# Substitutions in a nanobody designed against a bacterial N-formylglutamate amidohydrolase

The starting design is a 117-residue nanobody (VHH) directed at a bacterial N-formylglutamate amidohydrolase. All structures and binding outcomes here are computed predictions, not measurements. Residues are numbered sequentially along each chain, not by an antibody scheme.

Target sequence: MTTPSRSGVRLLLTCEHGGNRIPHEYRSLFRGAGAALASHRGWDPGALPLARSMSRRLGLPLMTVTWSRLLVESNRSPTNRRIWSAWTASLPKRDKARILERYWWPHRRRVESAVRTAVKDGARVLHVAVHSFTPVLDGETRNADVGLLYDSARRAERSACLRWAALLRERDPGLRVRRNYPYRGAADGLSTWLRRRFPPKAYLGVELEANQAYLASPRRTELARVLADTVAEI

Starting design: DVQLVESGGGVVQPGGSLRLSCVASGYGFRLYVMGWYRQAPGKEREKVAHILPDGTTGYADSAKGRFTISRDESKNTVYLQMNSLRPEDTAAYYCRARNLALGLDYWGQGTLVTVSS

Computed backbone of the complex, before any changes:
């Protein structure tokens, strides 16, 4: 006899820096920005293929942003000055409002709606936002293959990430897994915004940060398999 | 709703083999993460193996190399082939089906495996 539960954990996948596209109406603004757009400053190389592999393996939908973070930073709030880049910071307020309406808000509303529906159904949400990080930033080598970013003040997120890290190390003992590295999980971003809108017991936000050197290597397929395999067990 | 019916348990000598089956009812079987868990008397339930919708498998260390999980989507069935059985494999074995997109989690009633001479 089976015992169904509607209060189970729903796994929600997103990828906020999946591409470096610029909408046609703003292409002239980015004239000369080709190197920046192609670099880690413009997007998260390897993150979208990783997210798509996890989505396929787990049988999950995937919500993505493929507009460059240089147009508008999907992982920052409108009150954070870093939401704008050197190419957009001087735009008039009207243009900034239009960019937010067209290229920032749709993703936030879509993800928030998915979380709200799950919470109304009585489910907990484990949100995994798939990102990547440059192996070297400002001369500093980042000594990890995978970072699990969460709010350390939230017991449920901490427990989930401790368990996920343990599973990852069990399945791939050579994998360098760190928590809240190379960034702080409680920093301004999509997960922080959702944490403020939903109870801690209902919404668990995790940013998965994969090292771009690993994602550029032949082992990227193995990483995707291990991540999907282990997240299914949290 | 999904219902899970396990079969194939029994008594076997050390070194022997058994094949467990779990027949699932319901739509969307291919979207479920299927797994086998076991519980020995006085112990906590533990994962043995799982298979993801795309066929990716994962095993507990105690099962690696001896057990194989597989699925047959046409029959809505998940199998656990257990070889080189040991007395410590004696347990009730449970099938689990999870829809991670919908947060659904189902368990079967279990099938008993006894490994003894």
């Amino acid at each position: 006899m089976t015992t169904p539960s509607r209060s189970g954990v729903r796994l929600l996948l997103t990828c906020e820096h999946g591409g470096n596209r610029i909408p046609h109406e703003y292409r002239s603004l980015f004239r000369g920005a080709g190197a920046a757009l192609a670099s880690h400053r413009g997007w998260d190389p390897g993150a979208l293929p990783l997210a798509r592999s996890m989505s396929r393996r787990l049988g999950l939908p995937l919500m993505t942003v493929t507009w460059s973070r240089l147009l508008v930073e999907s992982n920052r709030s409108p009150t954070n000055r870093r939401i704008w880049s050197a190419w957009t910071a001087s735009l008039p307020k009207r243009d900034k409002a239009r960019i937010l309406e067209r290229y920032w808000w749709p993703h936030r509303r879509r993800v928030e709606s998915a979380v709200r529906t799950a919470v109304k159904d009585g489910a907990r949400v484990l949100h995994v936002a798939v990102h990547s990080f440059t192996p070297v930033l400002d001369g500093e080598t980042r000594n990890a293959d995978v970072g699990l970013l969460y709010d350390s003040a939230r017991r449920a997120e901490r427990s989930a990430c401790l368990r996920w890290a343990a599973l990852l190390r069990e399945r791939d003992p050579g994998l360098r897994v760190r928590r809240n590295y190379p960034y702080r999980g409680a920093a301004d971003g999509l997960s922080t915004w959702l944490r403020r809108r939903f109870p801690p017991k209902a919404y668990l936000g995790v940013e998965l940060e994969a090292n771009q050197a690993y994602l550029a290597s032949p082992r990227r397929t193995e990483l995707a398999r291990v991540l999907a395999d282990t997240v299914a067990e949290i | 709703d999904v219902q899970l019916v396990e079969s194939g348990g029994g008594v076997v000598q050390p070194g022997g083999s058994l094949r467990l089956s779990c027949v699932a009812s319901g739509y969307g079987f291919r979207l479920y993460v299927m797994g086998w868990y076991r519980q020995a008397p006085g112990k906590e339930r533990e994962k043995v193996a799982h298979i993801l919708p795309d066929g990716t498998t994962g095993y507990a260390d105690s099962a690696k190399g001896r057990f194989t999980i597989s699925r047959d989507e046409s029959k809505n069935t998940v199998y656990l082939q257990m070889n080189s059985l040991r007395p410590e494999d004696t347990a009730a074995y449970y099938c689990r089906a999870r829809n991670l997109a919908l947060g659904l989690d189902y368990w079967g009633q279990g099938t008993l495996v006894t490994v003894s001479s």

The binder's CDR3 runs alongside a target strand, making backbone hydrogen bonds from Gly8 to Leu11. CDR2 lies against two helices, one bearing Arg57 and Leu58, the other Ala228, Asp229 and Glu233. Framework residues meet the target's flexible-looking N-terminal loop. Each mutant is built on the best design so far and compared with it.

Mutant 1. Changing tyrosine 59 to tryptophan in CDR2 and alanine 101 to leucine in CDR3 gives a large predicted loss. Tyr59 has no lasting contact with the target, and Ala101 only grazes the target's Arg10, Gly59, Leu60 and Pro61. The mutant cannot be placed reliably. Leucine may be too big for that space, but either substitution could be responsible, and neither is kept.

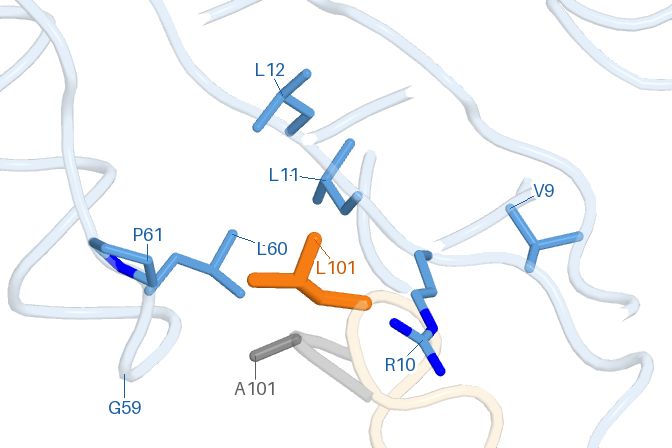
Alanine 101 to leucine, overlaid on the earlier pose near Arg10, Gly59, Leu60 and Pro61, with the old side chain gray, the new one orange and target residues blue. Each close-up shows one of several predicted models, with close polar atoms joined by dashes; the text follows the consensus of the predictions, so the two can differ.

Mutant 2. Leucine 102 to tyrosine with glycine 103 to glutamine, both in CDR3, is predicted to be very damaging. The original residues use their backbones to hydrogen-bond to the target's Arg10 and Gly8, respectively. No dependable pose emerges for the mutant. Glycine may allow a conformation that glutamine resists, though the two effects cannot be separated. Both substitutions are dropped.

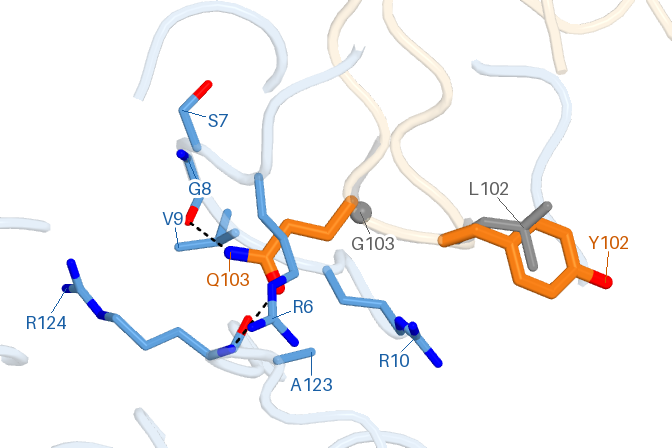
Leucine 102 to tyrosine and glycine 103 to glutamine, near the target's Gly8, Val9 and Arg10.

Mutant 3. With aspartate 54 to tryptophan and threonine 56 to glutamine in CDR2, the nanobody is predicted to bind far worse. Asp54 forms a salt bridge with the target's Arg57, and Thr56 hydrogen-bonds to the same arginine. Trp54 touches Arg57 and bonds to the nearby backbone but offers no charge, while Gln56 rests against the target's Asp229. The binder's His50 also loses its hydrogen bond to Asp229. Disturbing these polar pairings probably explains the result, and the pair is discarded.

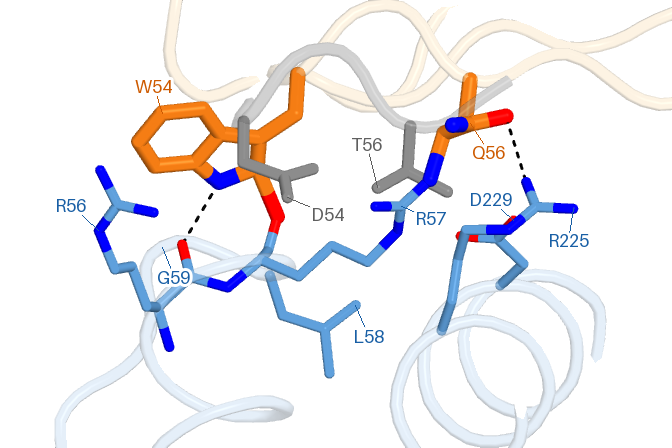
Aspartate 54 to tryptophan and threonine 56 to glutamine, with the target's Arg56, Arg57, Arg225 and Asp229.

Mutant 4. Aspartate 54 to alanine, on its own, is a predicted loss. Alanine still touches the target's Arg57, but the salt bridge and a backbone hydrogen bond to that residue disappear. Contact alone seems a poor replacement for a complementary charge, so Asp54 stays.

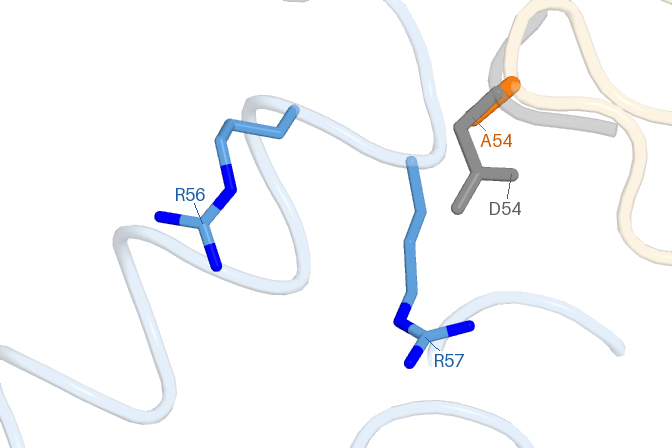
Aspartate 54 to alanine, beside the target's Arg56 and Arg57.

Mutant 5. Proline 53 to lysine in CDR2 is predicted to be advantageous. Proline sits against the target's Leu58 and Gly59. Lysine keeps the Gly59 contact and takes over from Asp54 the backbone hydrogen bond to Arg57, while the binder's Tyr32 comes to touch Gly59. Proline has no amide hydrogen to donate, so the benefit may come from freeing the backbone more than from adding charge. This becomes the best design so far.

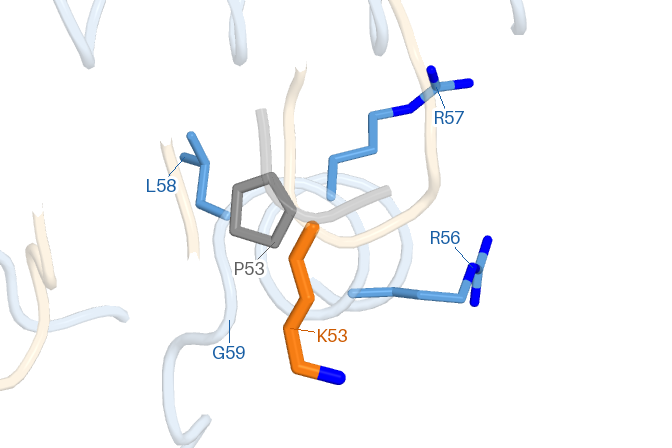
Proline 53 to lysine, next to the target's Arg57, Leu58 and Gly59.

Mutant 6. The mutant carrying leucine 100 to phenylalanine in CDR3 is predicted to bind worse. Leu100 nestles against the target's Leu11 and Ala232 and pairs with the backbone of Leu11. Phenylalanine does the same and also reaches Leu58, but the binder's Leu52 loses touch with Leu58, and Tyr32 with Gly59. In this setting the ring may gain its contact at its neighbors' expense. Leu100 is retained.

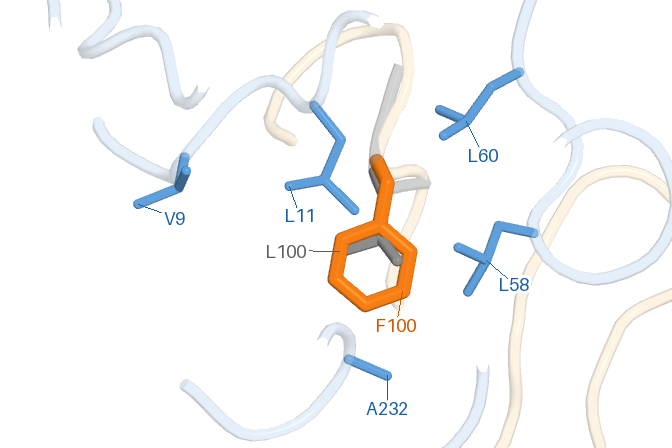
Leucine 100 to phenylalanine, among the target's Val9, Leu11, Leu58, Leu60 and Ala232.

Mutant 7. Arginine 98 to methionine in CDR3 brings a large predicted loss. Arg98 forms a salt bridge with the target's Glu233 and a hydrogen bond to the backbone of Ala232. Methionine's uncharged side chain can supply neither, and the mutant has no trustworthy pose. The arginine appears to anchor CDR3 to this helix, and it stays.

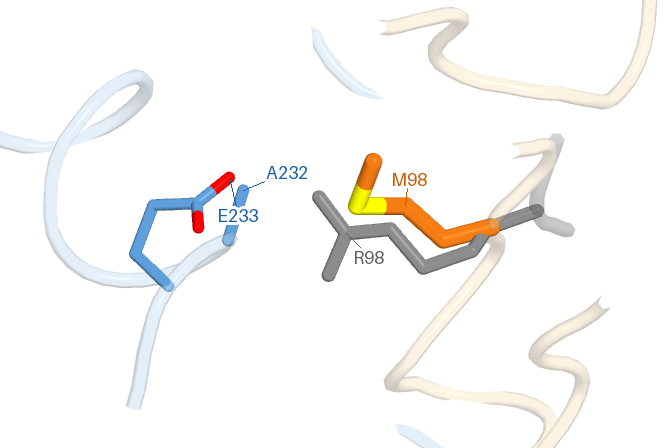
Arginine 98 to methionine, overlaid on the earlier pose by the target's Ala232 and Glu233.

Mutant 8. Aspartate 54 to tyrosine is predicted to be severely damaging. The ring lies against the target's Arg56 and Arg57, but the salt bridge is gone, and the binder's His50 parts from Asp229. New backbone hydrogen bonds from CDR3 do not compensate. Bulk may compound the missing charge by shifting CDR2, and the substitution is rejected.

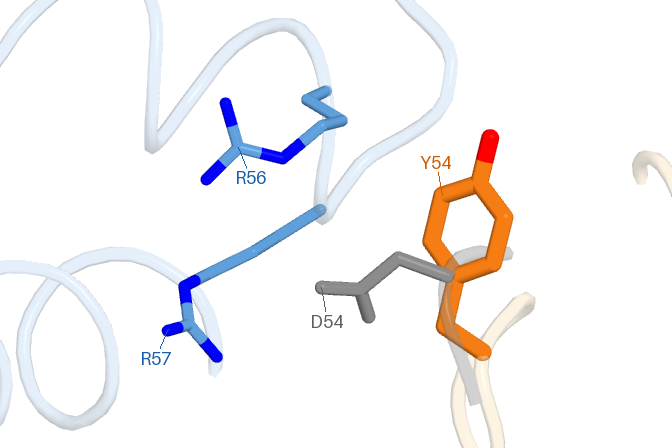
Aspartate 54 to tyrosine, alongside the target's Arg56 and Arg57.

Mutant 9. Glycine 58 to serine in CDR2 yields a predicted gain. The glycine makes no persistent contact, whereas serine hydrogen-bonds to the target's Arg171. A small hydroxyl-bearing side chain plausibly suits this charged surface, adding a polar contact with little bulk. Ser58 joins Lys53 in the best design so far.

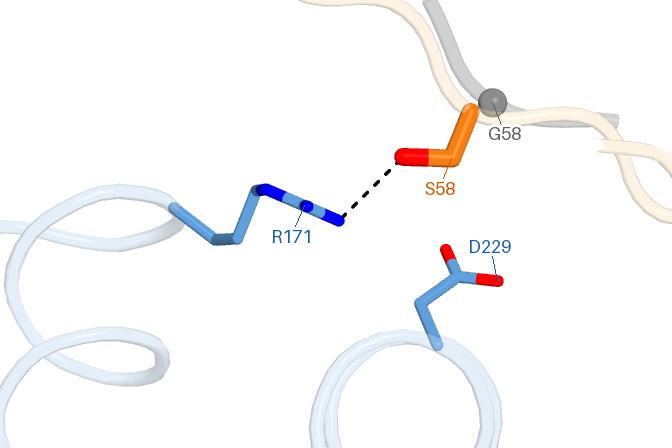
Glycine 58 to serine, near the target's Arg171 and Asp229.

Mutant 10. Combining threonine 56 to arginine in CDR2 with tyrosine 106 to glutamate in CDR3 is predicted to make binding much worse. Thr56 hydrogen-bonds to the target's Arg57 and touches Arg225. The new arginine bonds instead to the backbone of the target's Arg56, and the binder's His50 leaves Asp229. Glu106 touches the target's Pro4, as tyrosine does. A positive charge among arginines is a plausible culprit, but neither substitution is tested alone. Neither is carried forward.

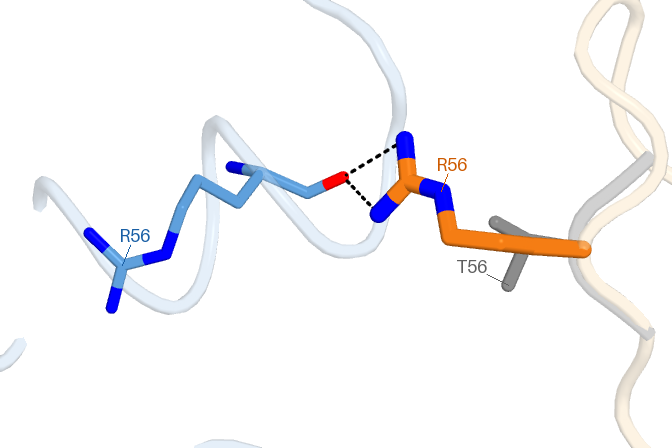
Threonine 56 to arginine by the target's Arg56, with the earlier binder overlaid on the new pose.

Mutant 11. Tyrosine 32 to glutamate in CDR1 is predicted to be damaging. Tyrosine rests on the target's Gly59, whereas glutamate meets Leu58 and Leu60, greasy neighbors for a charge. The binder's Lys47 gains a salt bridge to the target's Glu233, but Tyr37 and His50 lose their hydrogen bonds to it, and the Asp54 salt bridge breaks. The mismatch seems to unsettle the wider interface, so Tyr32 remains.

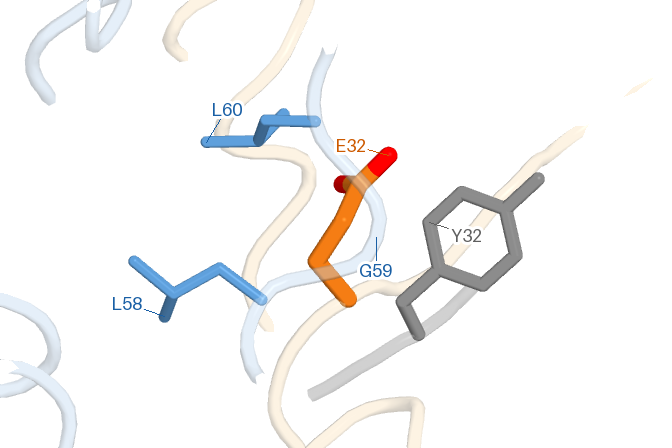
Tyrosine 32 to glutamate, facing the target's Leu58, Gly59 and Leu60.

Mutant 12. Aspartate 54 to phenylalanine is a large predicted loss. The ring leans on the target's Arg56, giving up both the contact and the salt bridge with Arg57. The binder's Tyr37 and His50 also stop hydrogen-bonding to Glu233. As with tyrosine, an uncharged ring appears more disruptive here than a small alanine. Asp54 is kept.

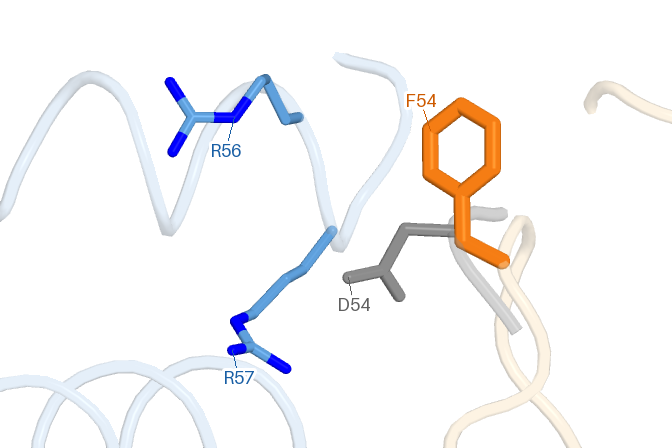
Aspartate 54 to phenylalanine, close to the target's Arg56 and Arg57.

Mutant 13. With leucine 100 to valine, the nanobody is predicted to bind far worse. Leucine's contacts with the target's Leu11 and Ala232 give way to a complex that cannot be modelled with confidence. Valine is shorter and branches next to the backbone, so it may fail to reach into this hydrophobic patch. It is not adopted.

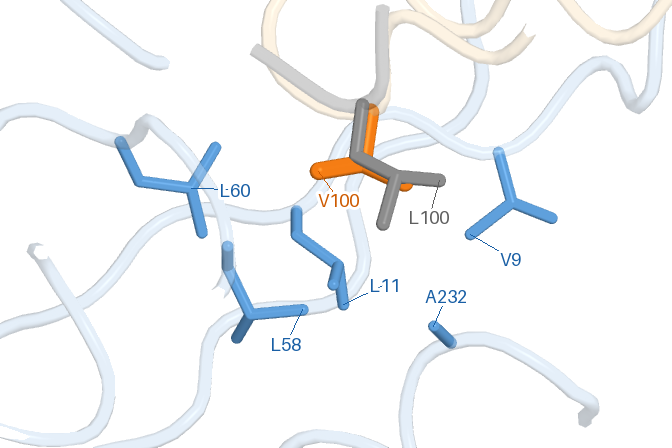
Leucine 100 to valine, amid the target's Leu11, Leu58 and Ala232.

Mutant 14. Lysine 53 to valine together with leucine 100 to phenylalanine is predicted to be advantageous. Val53 preserves lysine's backbone bond to the target's Arg57 and its contact with Gly59, and also touches Leu58. Phe100 again adds Leu58 to the contacts leucine makes. The binder's Leu52 lets go of Leu58, and Ser58 loses its bond to Arg171. Phenylalanine was a predicted loss in mutant 6, so it may need valine beside it to enclose Leu58. However, valine is never tested alone, and Ser58 was absent then. Both substitutions are kept.

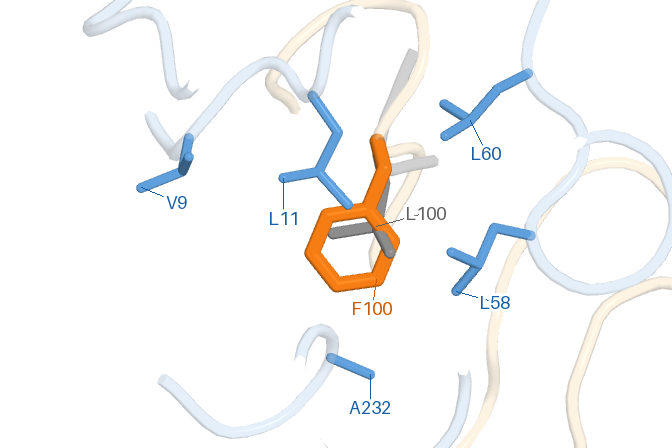
Leucine 100 to phenylalanine, surrounded by the target's Leu11, Leu58, Leu60 and Ala232.

Mutant 14 is the best design overall. It carries proline 53 to valine, glycine 58 to serine and leucine 100 to phenylalanine. It has a confidently modelled interface and is predicted to bind far better than the start.

Final design: DVQLVESGGGVVQPGGSLRLSCVASGYGFRLYVMGWYRQAPGKEREKVAHILVDGTTSYADSAKGRFTISRDESKNTVYLQMNSLRPEDTAAYYCRARNFALGLDYWGQGTLVTVSS

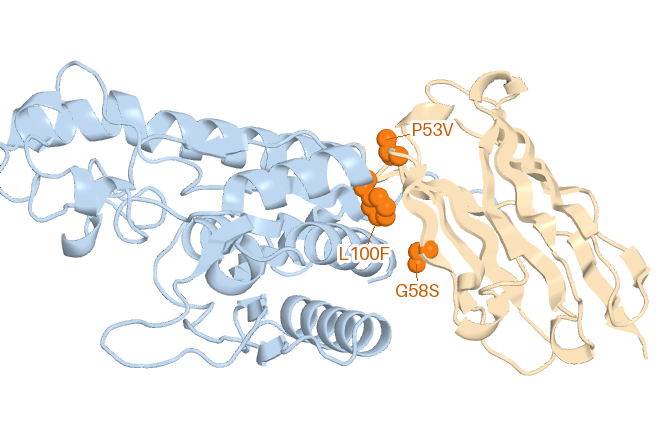
The final complex, with the target pale blue, the binder pale orange and the side chains that differ from the start as orange spheres.

Against this target, the predictions favor a hydrophobic center bordered by matched charges. Binder position 100 needs a sizeable nonpolar side chain against the target's Leu11 and Ala232: leucine, or phenylalanine in the company of Val53 and Ser58. Position 53 does well with a residue whose backbone can bond to the target's Arg57. Around this center, the favored pairings are the binder's Asp54 and Thr56 with Arg57, Arg98 with Glu233, and His50 with Asp229 and Glu233. Position 58 suits a small polar serine, which ends up against Asp229.

The predictions disfavor removing the charge at 54 or 98, and especially placing a ring at 54. Valine at 100 and glutamate at 32 are also best avoided. Enlarging residues 101 to 103, where CDR3 follows the target's strand, or replacing Thr56 with a long side chain looks risky too, although those substitutions are only tested in pairs.